User: The target is the glycine cleavage system H protein from Bdellovibrionales.

Target sequence: MGFHVPEDLYYTKEHEWAQVDENIVTVGLTEFAQDQLGEVVYVDLPEEGQKVTQGQTFGVVESVKAVSDLFAPVSGTVIEVNSSLLDDPSSLNDDPNNDGWLVRIEMDSEKELANLLRAPEYKKLISEK

Starting minibinder: SAEEVARIAKDFIDYYEKPKDMTEEEFQEFVESARAIRILLAQSPELKEYLKELNRFVKRKRNEYRRAQREKAANQ

Modelled complex:
């Protein structure tokens, strides 16, 4: 019934979480998102050095049931990609908040964080419909 | 059978292996075909290595396509 929604993260309406450490943002899928997707079989992630834009797609996740776009929580440059997910994406299902991280972005501006949800708002979002 | 699915995956990779300047429509057909094969491979744990190979191949072709699209935009 209840999904784990860490209080110290930011969230998108498209069910990505963002962990902010100075100007580096680690991005992943929420526990809610992986539950809706089911068994993940493939992820398409950008290359290191690529630019991403807040609210635009940066990749794709594929499960047995569905294909979903991945939306960037902040604008910036991808500085690290979780390459283990290419060979074995199961961490997205098994440990979405930790081992299932997707990319790390060096963000262009902290100001964009104001556009994201915090845990109370995200909890309300996933409890409605 | 598992042998038939593995052969389908190999034939798919062989068909697309040569670098090609794909149209958007051709690339979408590639992506959809790859997904269909991926679902078949995922049904059997014994096909896990074929699944890894397919996914690595698809990543290379997606990156190749993206680079080609960026080069076209930069030259216009």
């Amino acid at each position: 019934m209840g999904f784990h929604v860490p209080e110290d993260l930011y969230y998108t309406k498209e069910h990505e979480w963002a962990q902010v450490d100075e100007n580096i943002v680690t991005v992943g899928l929420t526990e809610f998102a992986q539950d809706q997707l089911g068994e993940v079989v493939y992820v398409d992630l950008p290359e290191e050095g690529q630019k991403v834009t807040q609210g635009q797609t940066f990749g794709v996740v594929e499960s047995v049931k569905a294909v979903s776009d991945l939306f960037a929580p902040v604008s910036g440059t991808v500085i690290e990609v979780n390459s283990s997910l290419l060979d074995d994406p199961s961490s997205l299902n098994d440990d979405p908040n930790n081992d299932g991280w997707l990319v790390r972005i060096e963000m262009d501006s902290e100001k964009e964080l104001a556009n994201l949800l915090r845990a109370p708002e995200y909890k309300k979002l996933i409890s409605e419909k | 059978s598992a042998e038939e699915v593995a052969r389908i995956a190999k034939d798919f990779i062989d068909y697309y292996e040569k670098p090609k300047d794909m149209t958007e429509e051709e690339f979408q057909e590639f992506v959809e075909s790859a997904r269909a094969i991926r679902i078949l491979l995922a049904q059997s744990p014994e096909l896990k290595e074929y699944l890894k190979e397919l996914n690595r191949f698809v990543k290379r072709k997606r990156n190749e396509y993206r680079r080609a699209q960026r080069e076209k935009a930069a030259n216009q």

All structures and binding outcomes here are predicted rather than measured.

What is the impact of the binder substitutions R38E and R67E on binding strength?

Expert: In the starting design, our first reference, binder R38 lies against target V41 and Y42 and forms a salt bridge with E62, while binder R67 pairs with target E47. Predicted binding strength falls sharply, and the variant has no reliable placement on the target. The new glutamates probably repel the acidic partners of the arginines, though their effects cannot be separated.

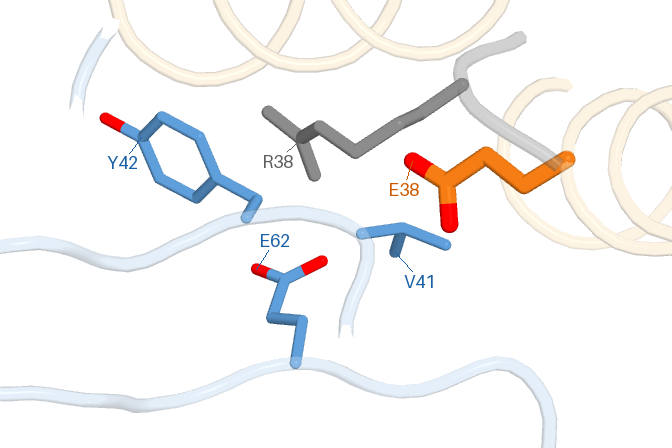
Binder R38E beside target V41, Y42 and E62, with the old side chain gray, the new one orange and target residues blue. In every panel, a dashed line is a polar contact in that particular model; only those that persist from model to model count as bonds in the text.

User: Is it true that I39K would leave binding unaffected?

Expert: Binder I39 only grazes target V64, yet binding is predicted to drop steeply. Lysine keeps that faint contact. Binder R35 loses its hydrogen bond to the target's S63 backbone and settles against E62, while binder R62 gains one to the target's L45 backbone. A positive charge may be unwelcome beside nonpolar V64 and the binder's nearby arginines.

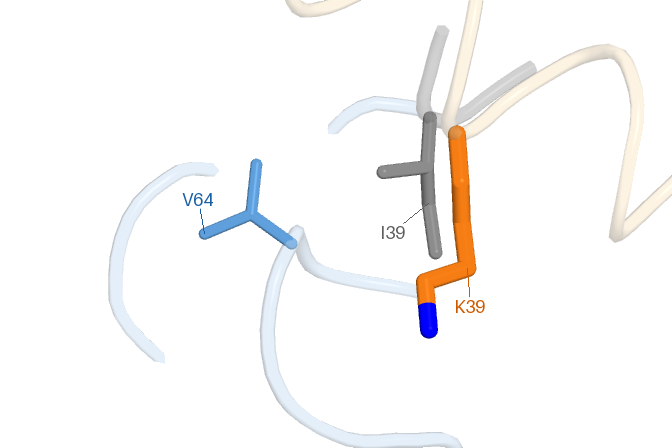
Binder I39K beside target V64.

User: Consider R7E with A42V. Does the pair raise, lower or preserve binding?

Expert: Binder R7 has no lasting target contact, and A42 just brushes target V41. The pair raises predicted binding and becomes the reference. Binder V42 now rests against V41, and binder R35 and R56 add packing with target E62 and L86, respectively. Valine plausibly fills a hydrophobic gap, but R7E may contribute too.

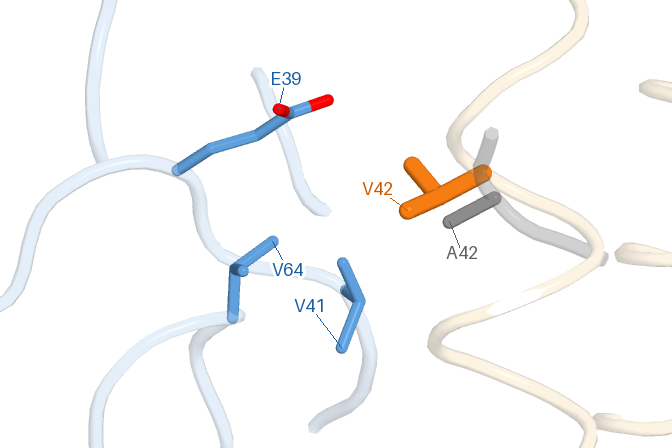
Binder A42V among target E39, V41 and V64.

User: How do N63L and R66K together affect binding strength?

Expert: Binder N63 sits against target E47, and binder R66 pairs with target D44. Predicted strength is about the same, so the reference stays. Leucine and lysine maintain those contacts, which may explain the tolerance. Binder K59 gains a salt bridge to target D44 and a hydrogen bond to the L45 backbone, without evident benefit.

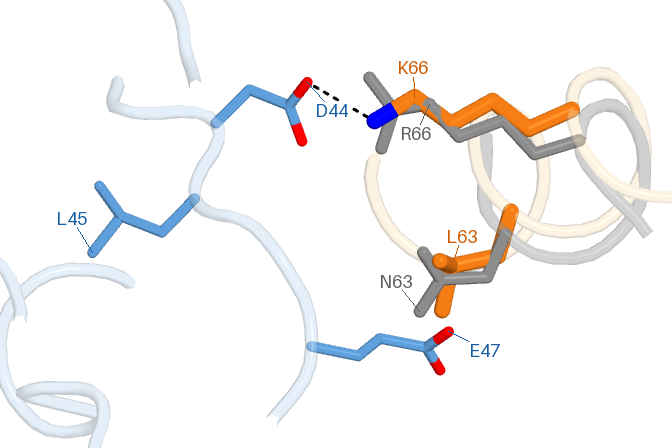
Binder R66K and N63L with target D44, L45 and E47.

User: Would L51I with N55L leave binding unchanged?

Expert: Binder L51 makes no persistent target contact, whereas N55 hydrogen-bonds to the target's V41 backbone and leans on Y42. Binding is expected to drop greatly, and no dependable complex emerges. Leucine's side chain cannot make that hydrogen bond, a likely cost, although L51I could also disturb the binder's own packing.

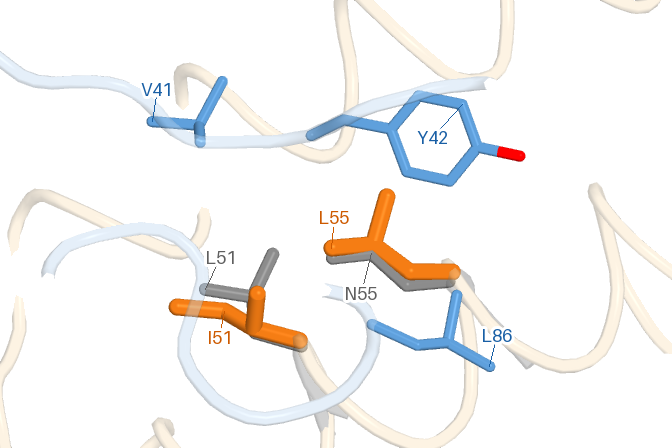
Binder N55L and L51I, overlaid on the reference pose, with target V41, Y42 and L86.

User: Take R35F with R56Q. Is binding raised, lowered or preserved?

Expert: Binder R35 forms a salt bridge with target E62, lies along E62 and V67, and hydrogen-bonds to the S63 and V64 backbone. Binder R56 touches target L86 and pairs with D87. Modelled binding is much lower, with the binder's position uncertain. Neither replacement is charged, so lost salt bridges are a plausible cause, but neither substitution can be blamed individually.

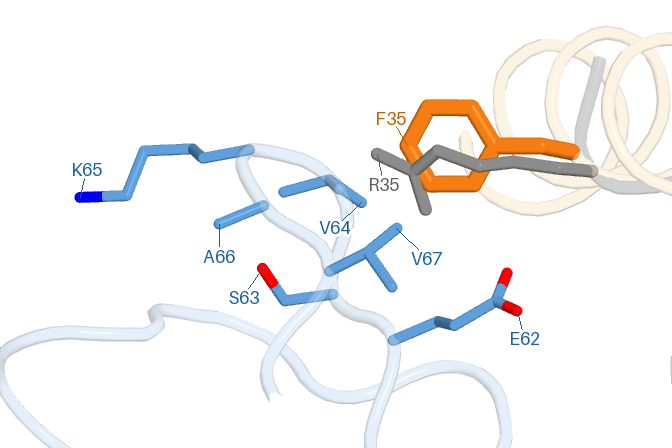
Binder R35F with target E62, S63, V64, K65, A66 and V67.

User: What does P45E do to binding strength?

Expert: P45 lies in a binder loop with no regular target contact. Computed strength is essentially unaffected, and the substitution is not kept. Glutamate finds no stable partner either, presumably because it is too far from the target.

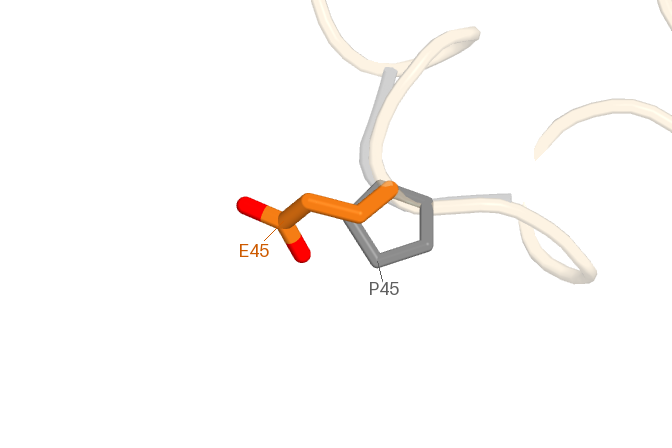
Binder P45E, with no target residue near enough to draw.

User: Is binding indifferent to R38I?

Expert: Binder R38, on the second helix, spans target V41, Y42 and E62. Predicted binding drops heavily without it, leaving no trustworthy docking arrangement. This substitution stands alone and adds no negative charge, suggesting that arginine's reach and salt bridge matter in themselves and that a shorter hydrophobic group cannot replace them.

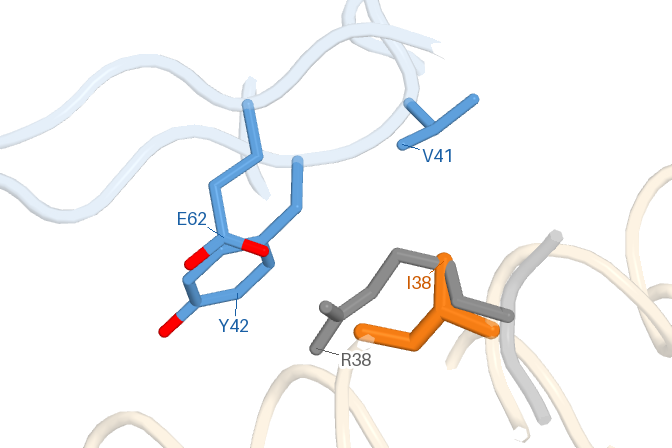
Binder R38I beside target V41, Y42 and E62.

User: Consider V58I. Does it raise, lower or preserve binding?

Expert: Binder V58, on the third helix, rests against target Y42. The substitution lowers predicted binding substantially. Isoleucine still meets Y42, so the contacts do not explain the loss. Perhaps the fit is too tight for an extra carbon.

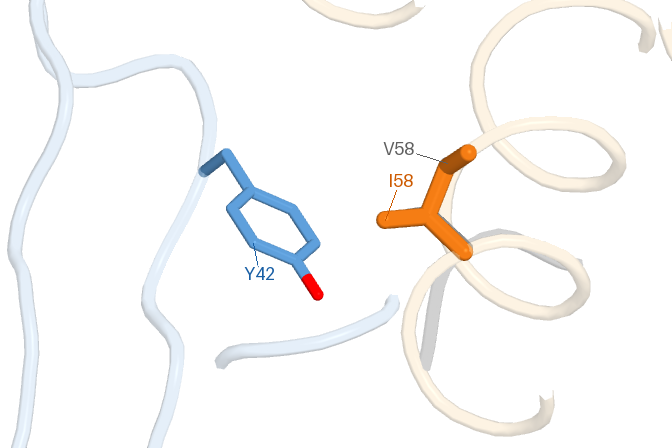
Binder V58I beside target Y42.

User: What is the effect of I39R on binding strength?

Expert: Binder I39 makes only glancing contact with target V64. Predicted strength decreases greatly. Arginine skims target V64 and V67, while binder R35 loses its hydrogen bond to the target's S63 backbone and binder R56 loses its packing with target L86. Lysine cost the same hydrogen bond, suggesting that a positive charge here unsettles R35, one helical turn away.

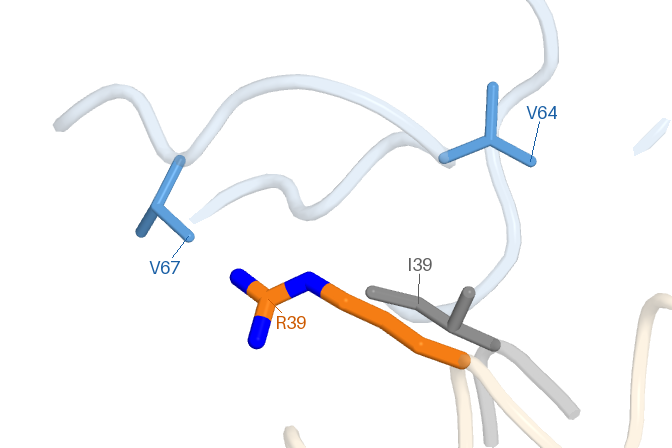
Binder I39R with target V64 and V67.

User: Is it true that R38L with I39L would leave binding unaffected?

Expert: Binder R38 engages target V41, Y42 and E62, and its neighbor I39 lightly touches target V64. Binding is predicted to fall far below the reference, with no convincing bound arrangement. Losing the arginine could suffice, as with R38I, so this pair says little about I39L itself.

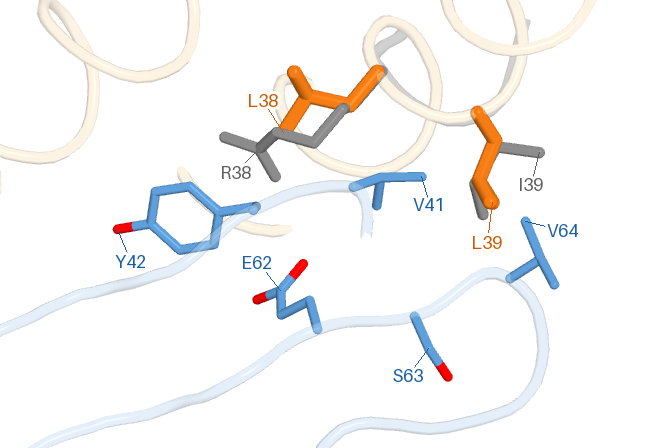
Binder R38L and I39L with target V41, Y42, E62, S63 and V64.

User: Does R38E with V58L strengthen, weaken or preserve binding?

Expert: Binder R38 and V58 both lie against target Y42, and R38 also reaches target V41 and E62. The pair greatly weakens modelled binding, and the new contacts cannot be assigned reliably. Glutamate probably repels E62. Leucine might also crowd Y42, but its share is unknown.

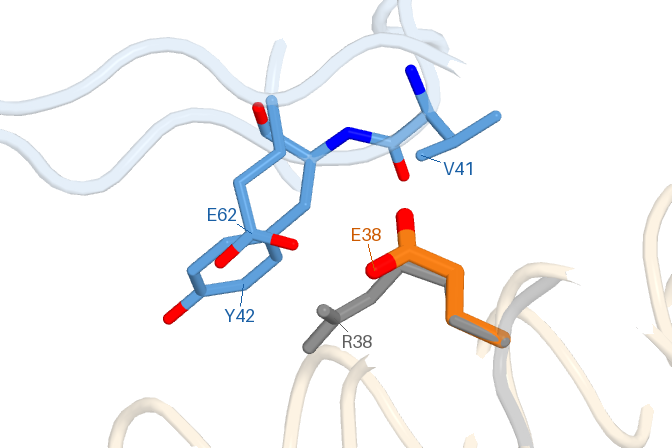
Binder R38E, overlaid on the reference pose, with target V41, Y42 and E62.

User: How does R38Y change binding strength?

Expert: Binder R38 combines packing against target V41 and Y42 with charge pairing to E62. Predicted strength decreases sharply, and the binder has no well-defined placement. Tyrosine offers bulk and a hydrogen-bonding group, but these apparently cannot stand in for a flexible, positively charged side chain.

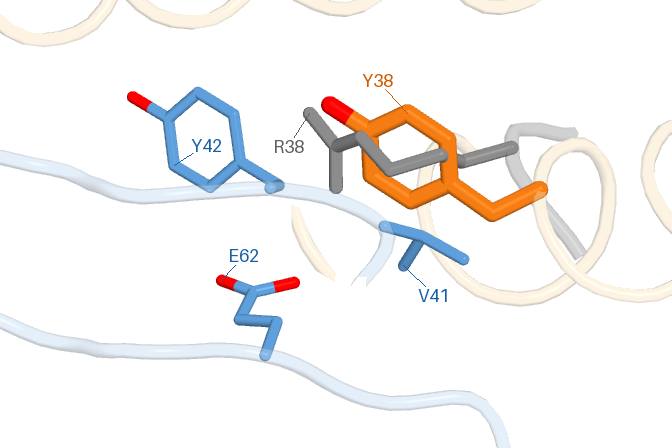
Binder R38Y beside target V41, Y42 and E62.

User: Would binding stay the same with I39L and R66K?

Expert: Binder I39 scarcely reaches target V64, and binder R66 forms a salt bridge with target D44. Binding is predicted to rise, and this variant becomes the reference, retaining R7E and A42V. L39 makes fuller contact with V64, while K66 keeps the salt bridge. Leucine's shape may suit V64 better, although neither substitution appears alone, so the gain belongs to the pair.

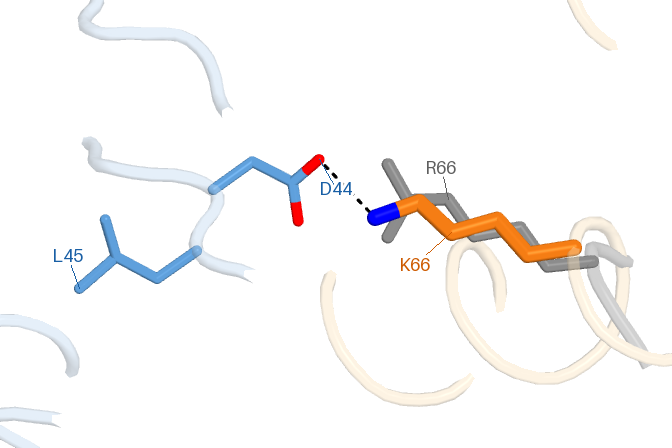
Binder R66K with target D44 and L45.

User: Consider R38Y with K52R. Does it raise, lower or preserve binding?

Expert: Binder R38 still contacts target V41, Y42 and E62, while binder K52 lies against target D87. The pair lowers computed binding severely and leaves the complex unresolved. R38Y alone was already very damaging, so it probably accounts for this, and K52R offers no apparent rescue.

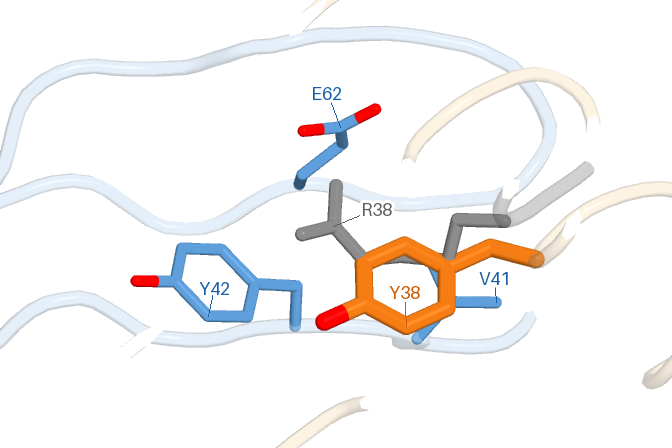
Binder R38Y with target V41, Y42 and E62.

User: What is the impact of K59Q on binding strength?

Expert: Binder K59 sits against target L86. Predicted strength increases, making this variant the reference. Glutamine keeps the L86 contact and adds hydrogen bonds to target Y42 and D44. Its amide can both donate and accept hydrogen bonds, which likely suits this polar spot better than lysine does.

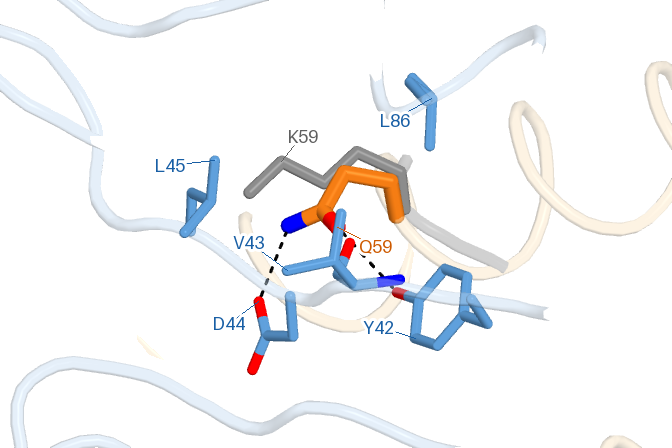
Binder K59Q among target Y42, V43, D44, L45 and L86.

User: Which design is best overall?

Expert: The one carrying R7E, I39L, A42V, K59Q and R66K. It is predicted to bind far better than the starting design, with a confidently modelled interface.

Its sequence: SAEEVAEIAKDFIDYYEKPKDMTEEEFQEFVESARAIRLLLVQSPELKEYLKELNRFVQRKRNEYKRAQREKAANQ

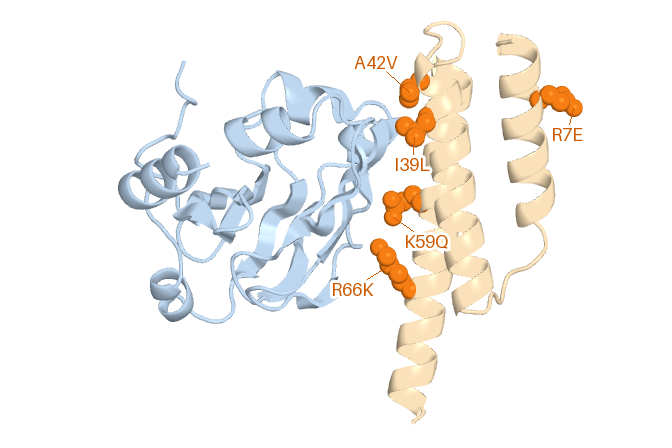
The whole final complex, with the target pale blue, the binder pale orange and side chains that differ from the start as orange spheres.

User: What does this target want from a binder?

Expert: The predictions favor positive side chains facing its acidic residues. The clearest case is binder R38, which reaches target E62 while covering V41 and Y42. Binder R35 also pairs with target E62, R56 with target D87, R62 with target D44 and E62, K66 with target D44, and R67 and R70 with target E47, though their individual importance is less certain.

They also favor closely fitted nonpolar groups: binder L39 against target V64, binder V42 against target V41, and binder V58 against target Y42. Amides supply hydrogen bonds, from binder N55 to the target's V41 backbone and from binder Q59 to target Y42 and D44.

On the binder, the predictions argue against replacing R38, putting a positive charge at position 39 or enlarging V58. Paired substitutions also suggest caution about removing the polar groups of R35, N55 and R56.